# Shaping a minibinder against a peptidase M15A domain

The target is the peptidase M15A C-terminal domain-containing protein, possibly one domain of it: MLNKYFKRKEFACRCGCGTSTVDAELLQVVTDVREHFGVPVVITSGHRCAKHNANVGGAKNSMHLTGKAADIKVQGITPYRVWSYLTARYPNRYGIGSYQNFTHIDVRDGCARW

The starting binder has 73 residues: MSELIERMRHVLETARGVFESEEARDAARDKVAQAIELERRARTAEQRELARELRRFRRRMIRRFPEELRGFR

This is the structural model for those sequences.
């Protein structure tokens, strides 16, 4: 267990190659989401190896390539509401993106919203 | 405020970020798909006004990202 909520394998590259880097700051932010909403958080995409990132159309400089990003679903909570929580909690930090079916969070130096 | 209005405003507010970040470009298709769905559901005058704004943003995105948004015409 990386902590009381998450195992390293939940962040492993979905291609099955075994890469599973998890940045400590990222883990802390995802854990904050888990504690705030009080319900299970599913990591739909964590670390991506270069081949997998290309196959899913990820950006060449994606933060998923270094284990600094996660796409998450919070059970029973819309991606919009997860996005709203993160942006209010971290108003000048991180990359936070809203998608139909998940919320993206990365621990970049800087602030980006989509 | 209705959940539909909130979602429409959210898509409008976050669409700008797709223009500003290379990583956010993979979101362009998702944003356009959301806009189309929300536009279709507009019923009240306020919702229809927001739907017109969504259509304007959607068209701007398609012009700016033609490769990423192939098939949305």
């Amino acid at each position: 267990m990386l902590n009381k909520y998450f195992k390293r394998k939940e962040f492993a590259c979905r291609c099955g190659c075994g890469t599973s880097t998890v940045d400590a700051e990222l883990l802390q932010v995802v854990t904050d989401v888990r504690e705030h909403f009080g319900v299970p958080v599913v990591i739909t995409s964590g670390h991506r190896c270069a081949k997998h990132n290309a196959n899913v159309g990820g950006a060449k400089n994606s933060m998923h390539l270094t284990g600094k990003a996660a796409d998450i679903k919070v059970q029973g909570i819309t991606p919009y509401r997860v996005w709203s929580y993160l942006t209010a909690r971290y108003p000048n930090r991180y990359g936070i993106g809203s998608y139909q079916n998940f919320t993206h969070i990365d621990v970049r130096d800087g602030c980006a919203r989509w | 405020m209705s959940e539909l209005i909130e979602r429409m405003r959210h898509v409008l507010e976050t669409a700008r970020g797709v223009f500003e970040s290379e990583e956010a470009r993979d979101a362009a298709r998702d944003k356009v798909a959301q806009a189309i769905e929300l536009e279709r559901r507009a019923r009240t005058a306020e919702q229809r006004e927001l739907a017109r704004e969504l259509r304007r943003f959607r068209r701007r995105m398609i012009r700016r990202f033609p490769e990423e948004l192939r098939g949305f015409r």

The binder presents two helices joined by a loop. Helix 1 lies on the target's aromatic Tyr80, Trp83 and Trp114, and helix 2 runs past its Ser98, Tyr99 and Gln100. The loop reaches the target's Ser62, Met63 and Arg108. All structures and binding effects here are computed, not measured. Each design adds mutations to the best one so far, called the template.

## The loop and its flanking helices

Once G17E/E23H/K31L is made, the predicted interaction with the target is severely undermined. In the template, binder Glu23 hydrogen-bonds to target Ser62 and Met63 and forms a salt bridge with Arg108, while binder Lys31 bonds to the Ser98 backbone. Histidine lacks the negative charge and leucine the donor, but the variant has no reliable pose to inspect.

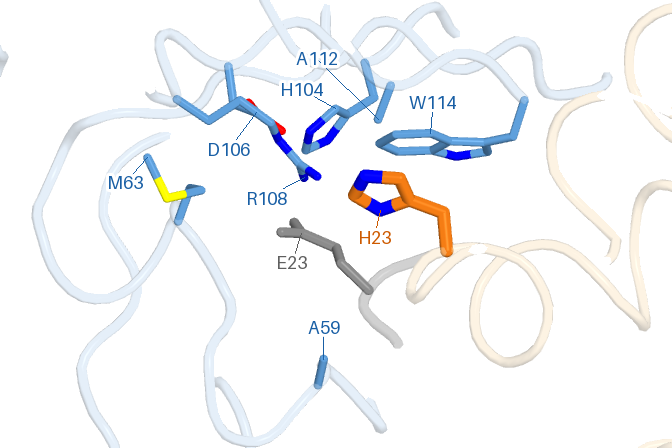
E23H overlaid on the template's pose near target Met63, Asp106 and Arg108, with the old side chain gray, the new one orange and target residues blue. Only one of the repeated predictions is pictured each time, with dashes for its possible hydrogen bonds; only those that persist from model to model count as bonds in the text.

Binding-wise, the H10R/D30N variant is predicted to be greatly impaired, and its placement is uncertain. Binder His10 had rested against target Tyr80 and Trp83 and bonded to Ser98, while Asp30 bonded to the Gln100 backbone. A long, charged arginine may replace the compact ring poorly.

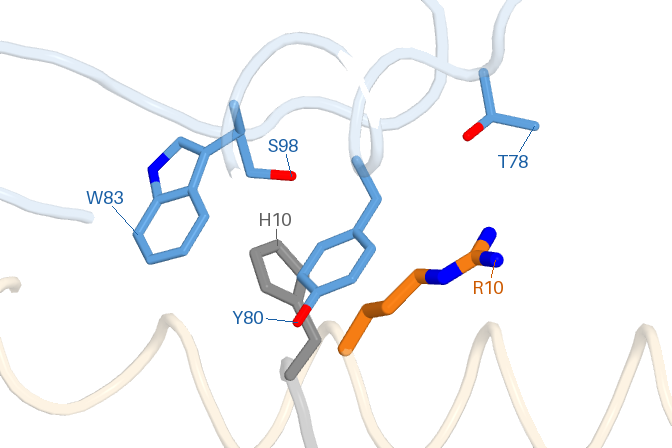
H10R beside target Tyr80, Trp83 and Ser98.

Following A24S/K31Y, the modelled complex shows impaired binding. Binder position 24 leaves target Trp114, position 31 leaves Ser98, and His10 loses both Trp83 and Ser98. A new hydrogen bond from binder Glu13 to target Tyr80 apparently does not compensate.

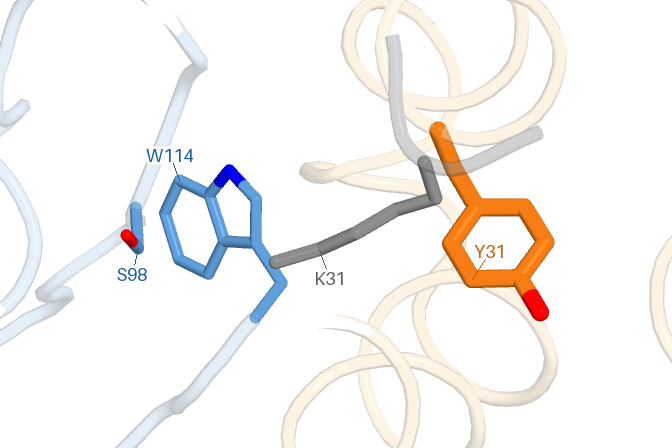
K31Y with target Ser98 and Trp114.

With E3A/A24G, the predicted association deteriorates. Binder Glu3 only grazed target Thr78, but Ala24 lay against Trp114, and glycine both removes that methyl and tends to loosen a helix. Binder Glu23 also trades target Ala59 and Ser62 for Trp114.

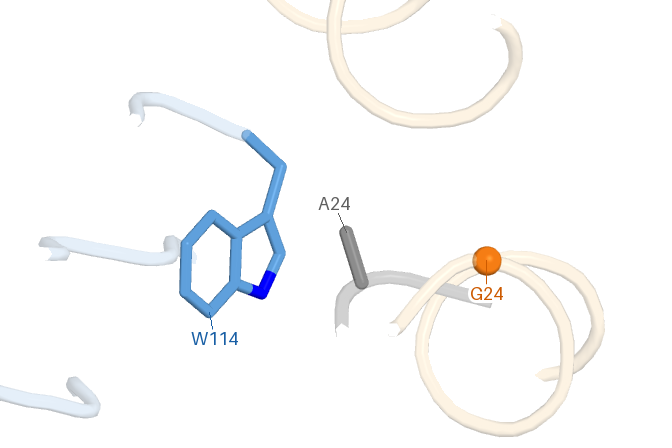
A24G next to target Trp114.

Consider E22L/D30E. It badly hurts predicted binding, leaving no dependable pose. Binder Glu22 had only brushed the target, whereas Asp30 sat against target Tyr99 and Gln100. Glutamate keeps the charge but may overreach the backbone hydrogen bond there.

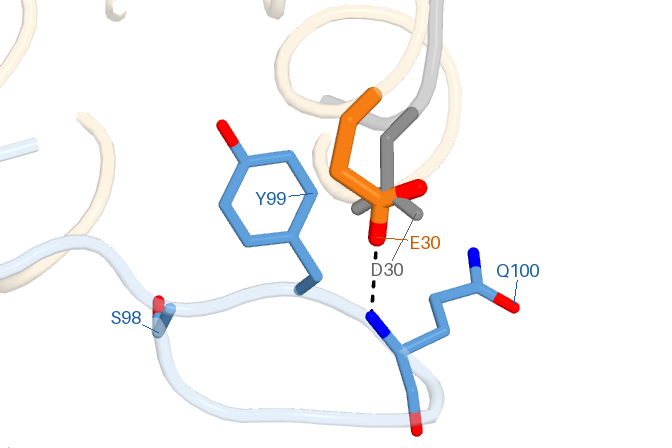
D30E beside target Ser98, Tyr99 and Gln100.

## The edges of the loop

Once S21R/D26E is made, the predicted interaction is roughly preserved, and the template stays. Binder Arg21 gains target Ala112 and a bond to the Cys111 backbone, but approaches the like-charged Arg108. Binder position 26 loses its bond to target Tyr99, and Glu23 its bond to Ser62. Gains and losses may cancel.

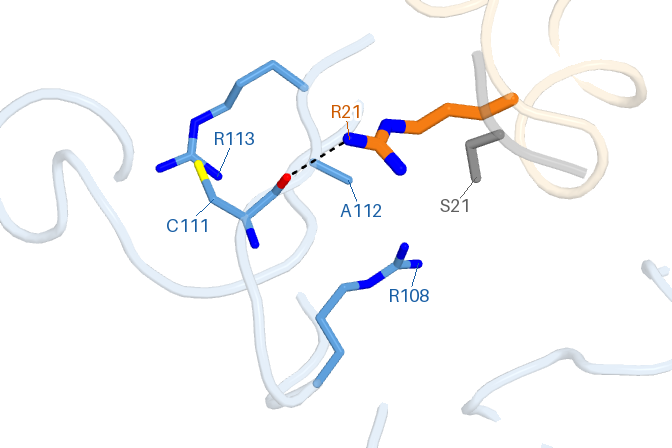
S21R near target Arg108, Cys111 and Ala112.

Binding-wise, the V11L/E22D variant is predicted to be improved, and it becomes the template. Binder position 11 makes no lasting target contact before or after, and Asp22 only skims target Ala59 and Asn61. Binder Glu13 gains target Trp83 as Glu23 loses Ala59, but the contacts offer no clear explanation.

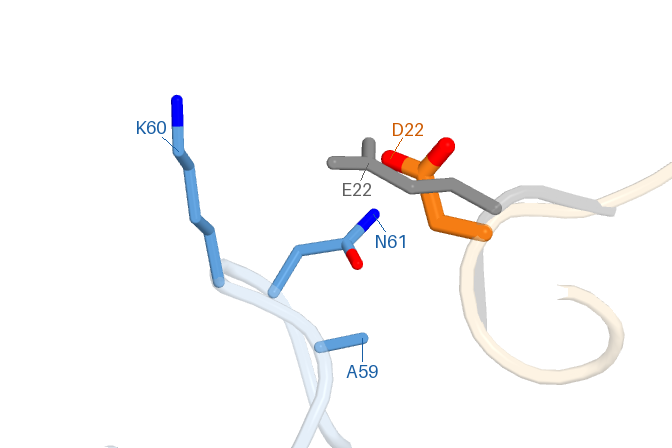
E22D near target Ala59, Lys60 and Asn61.

## The helices and the aromatic surface

Following T14K/K31V/E37S, the complex shows far weaker predicted binding and no trustworthy pose. Lysine brings a charge where binder Thr14 met target Trp83 and Trp114, and valine cannot keep Lys31's bond to target Ser98. Binder Glu37 was peripheral, though no single mutation can be blamed.

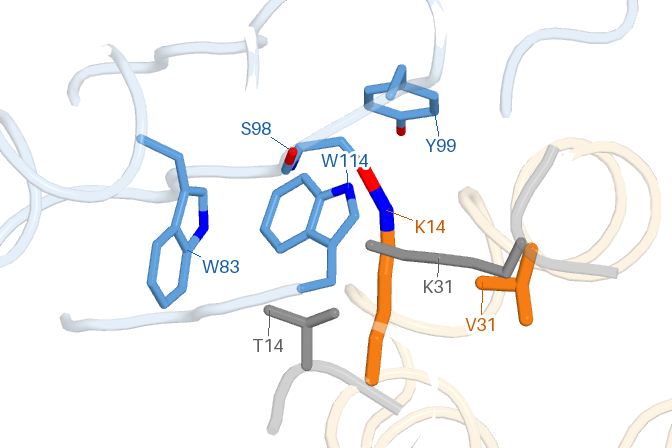
T14K and K31V with target Trp83, Ser98 and Trp114.

With D26M/D30Y/E37W, the modelled association deteriorates sharply. Binder Met26 reaches target Gly57 and Gly58, but Trp37 finds no partner. Tyr30 still touches target Gln100, yet loses Asp30's backbone bond and Tyr99 contact, and binder Gln34 leaves Gln100. Bulk seems a poor substitute for polar contacts here.

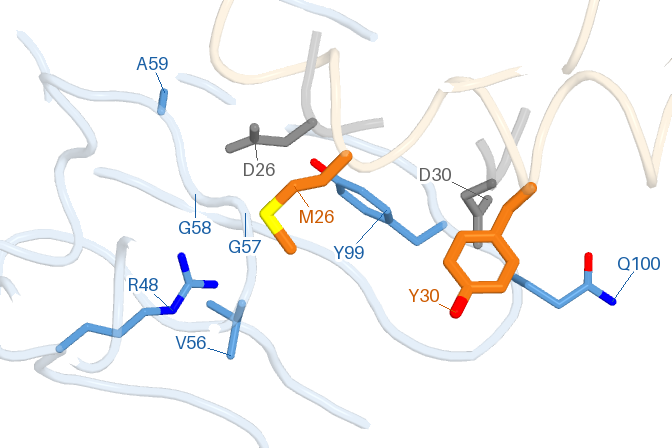
D26M and D30Y near target Gly57, Gly58, Tyr99 and Gln100.

Now take H10R/T14L. It hurts predicted binding. Binder Leu14 adds target Tyr80 and Ser98 to the two tryptophans that threonine touched, but Arg10 keeps only Tyr80. Losing histidine's contacts with target Trp83 and Ser98 may outweigh the wider packing.

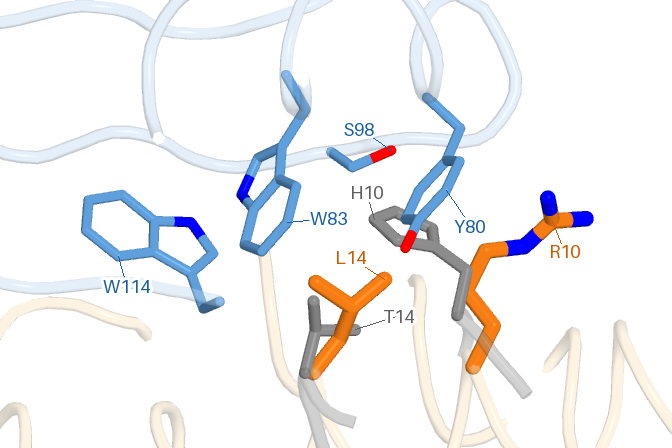
H10R and T14L among target Tyr80, Trp83, Ser98 and Trp114.

Once E6I/H10W/K31F is made, the predicted interaction is heavily undermined. Binder Ile6 lies on target Tyr80 and Trp10 extends to Pro79. However, the hydrogen bonds from binder position 6 to Tyr80, and from 10 and 31 to Ser98, all vanish. Added hydrophobic surface apparently cannot repay them.

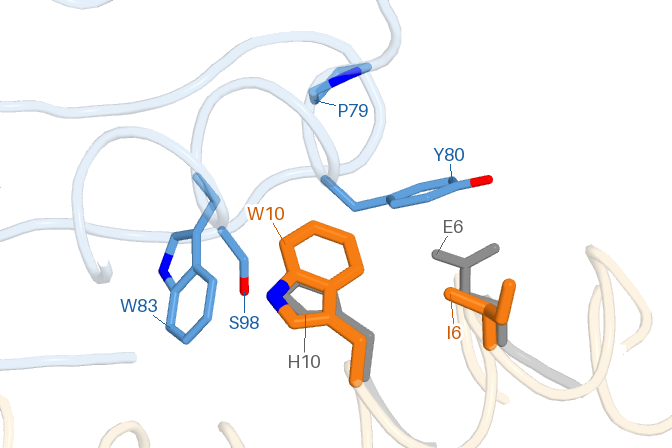
E6I and H10W against target Pro79, Tyr80, Trp83 and Ser98.

## The loop and the pocket around His104

Binding-wise, the E20R/E23D/A24P variant is predicted to be improved, and it is the new template. The pose shifts. Binder position 20, previously free, now bonds through its backbone to target Arg108 and also bonds to the Cys111 backbone. Binder position 23 moves from target His104 and Trp114 to Ala59, and Pro24 leaves Trp114. Binder Ser21 takes up that tryptophan, while Asp22 settles against target Ser62, Met63 and His104. Proline may help set this loop shape, though its effect is not isolated.

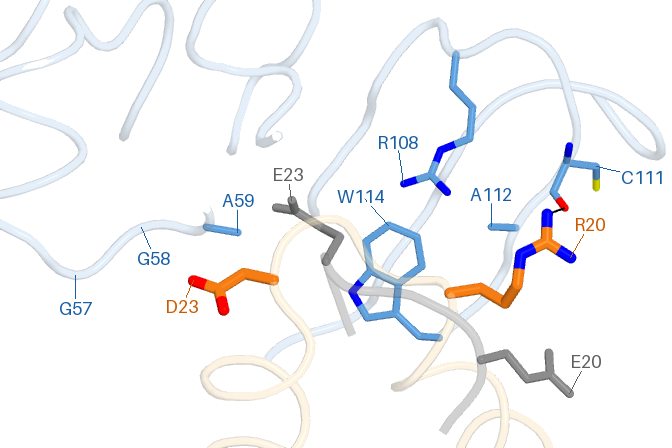
E20R and E23D with target Ala59, Arg108, Cys111 and Trp114.

Following D22A/D26S, the modelled complex shows greatly impaired binding. Binder position 26 just brushes target Tyr99 either way. Alanine, however, gives up Asp22's hydrogen bonds to target Ser62 and the Met63 backbone. Those bonds seem to matter more than relieving the repulsion from target Asp106.

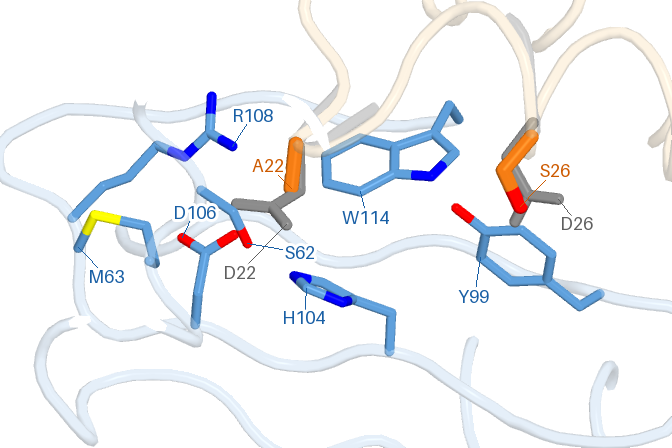
D22A and D26S with target Ser62, Met63, Tyr99 and Asp106.

With R7E/T14L/A27P, the predicted association falls off steeply, and no pose is convincing. Binder Arg7 had no stable contact, Thr14 met the target's tryptophans, and Ala27 lay against target Tyr99. Proline inside helix 2 could distort it, although leucine at 14 has now appeared in two weaker designs.

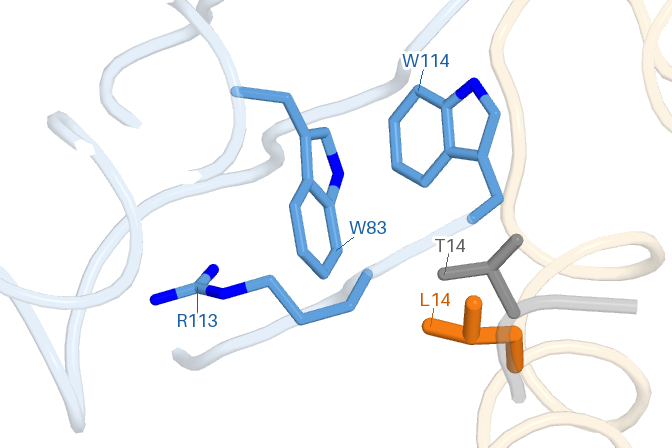
T14L near target Trp83, Arg113 and Trp114.

Consider D22Y/K31L. It greatly hurts predicted binding and leaves the pose unresolved. Tyrosine is probably too large for the pocket that binder Asp22 occupies, and leucine removes binder Lys31's hydrogen bonds to target Ser98.

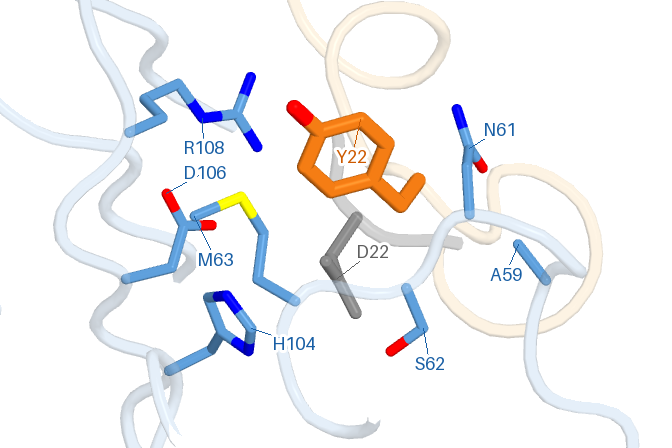
D22Y near target Ser62, Met63, His104 and Asp106.

Once E6R/D22E is made, the predicted interaction is undermined. Binder Arg6 packs more closely on target Tyr80, and Glu22 keeps both of aspartate's hydrogen bonds but loses Trp114. Binder Asp23 also leaves target Ala59, and bonds from binder Lys31 and Glu37 disappear. The extra methylene may nudge the binder out of place.

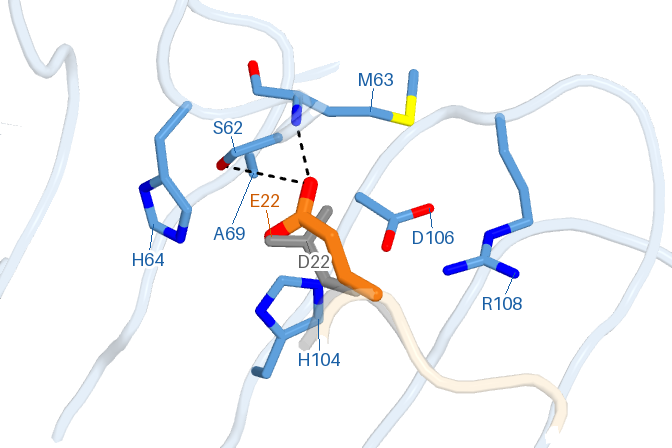
D22E among target Ser62, Met63, His104 and Asp106.

Binding-wise, the E6A/D23Y/Q34F variant is predicted to be much impaired. Binder positions 6 and 34 keep similar contacts, but Tyr23 only grazes target Ala59, where aspartate sat snugly. Binder Arg20 loses its bond to target Arg108 and Asp22 loses Ser62, suggesting a dislodged loop.

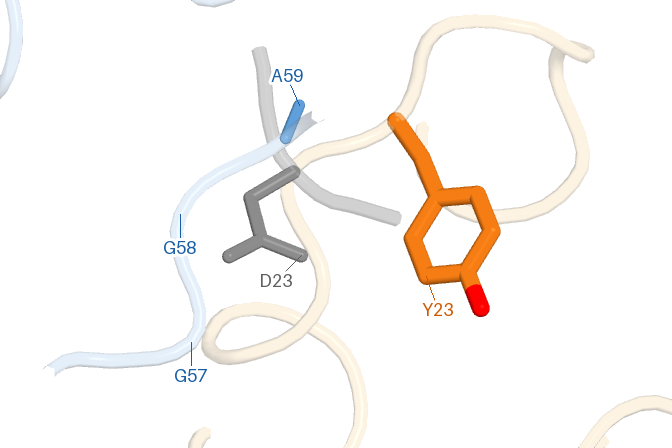
D23Y beside target Gly57, Gly58 and Ala59.

## Around the target's tryptophans

Following T14H/K31Y, the complex shows improved predicted binding and becomes the template. Binder His14 keeps target Trp83 and Trp114, where a flat ring may fit better than threonine. Tyr31 abandons Lys31's contacts with target Ser98 and Trp114, and binder His10 loses its Ser98 bond. However, binder Gln34 now bonds to the Ser98 backbone, Glu3 bonds to target Thr78, and Glu6 rests on Tyr80. K31Y also appeared in a weaker design, so its value may depend on context.

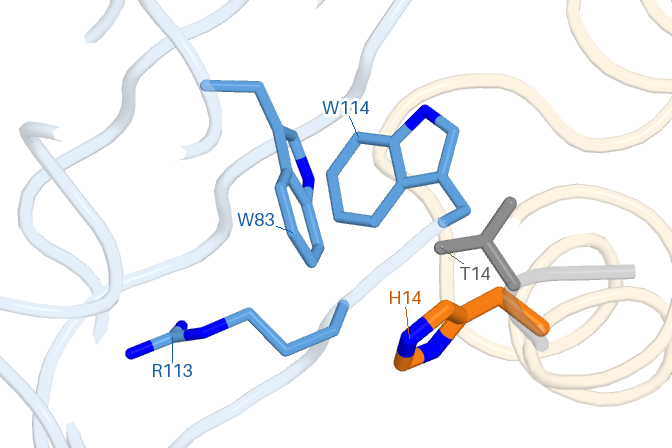
T14H near target Trp83, Arg113 and Trp114.

With S21W/D22Y, the predicted association deteriorates drastically, with no credible pose. Binder Ser21 had fitted against target Trp114, and Asp22 had bonded to Ser62 and Met63. Two large rings probably overcrowd this tight turn.

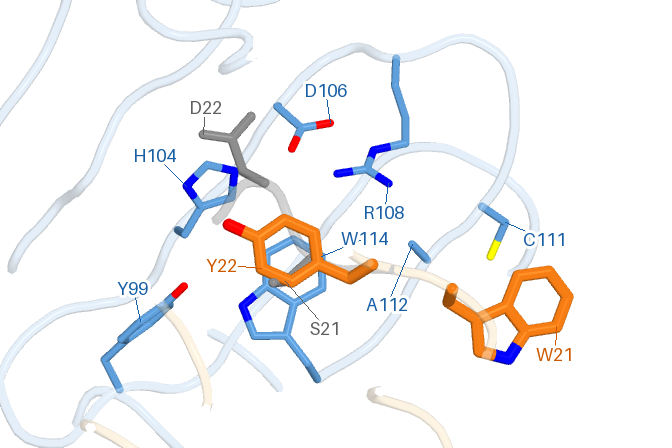
S21W and D22Y overlaid on the template's pose near target His104, Asp106, Arg108 and Trp114.

## What the target asks of a binder

The best design carries V11L/T14H/E20R/E22D/E23D/A24P/K31Y and is predicted to bind far better than the start, with a confidently modelled interface: MSELIERMRHLLEHARGVFRSDDPRDAARDYVAQAIELERRARTAEQRELARELRRFRRRMIRRFPEELRGFR

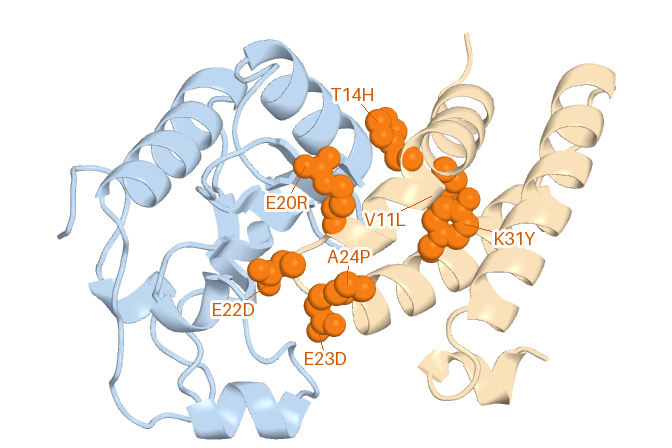
The final complex, with the target pale blue, the binder pale orange and the mutated side chains as orange spheres.

The predictions favor a compact, polar loop. Binder Asp22 supplies a short hydrogen-bond acceptor for target Ser62 and Met63, and every design that replaces it fares worse. Around it, Arg20 engages target Arg108, Cys111 and Ala112, small Ser21 fits against Trp114, and Asp23 meets Gly58 and Ala59.

On helix 1, they favor histidines at 10 and 14 against the target's Tyr80, Trp83 and Trp114, with Glu3 and Glu6 forming salt bridges to target Arg81. On helix 2, they favor small Ala27 against target Tyr99, and polar Asp30 and Gln34 bonding to the target backbone at Gln100 and Ser98.

The predictions disfavor large aromatics at binder positions 21 to 23, replacing His10 or Asp30, and trading hydrogen bonds for hydrophobic bulk without new bonds elsewhere. Since every design combines mutations, these preferences remain inferences.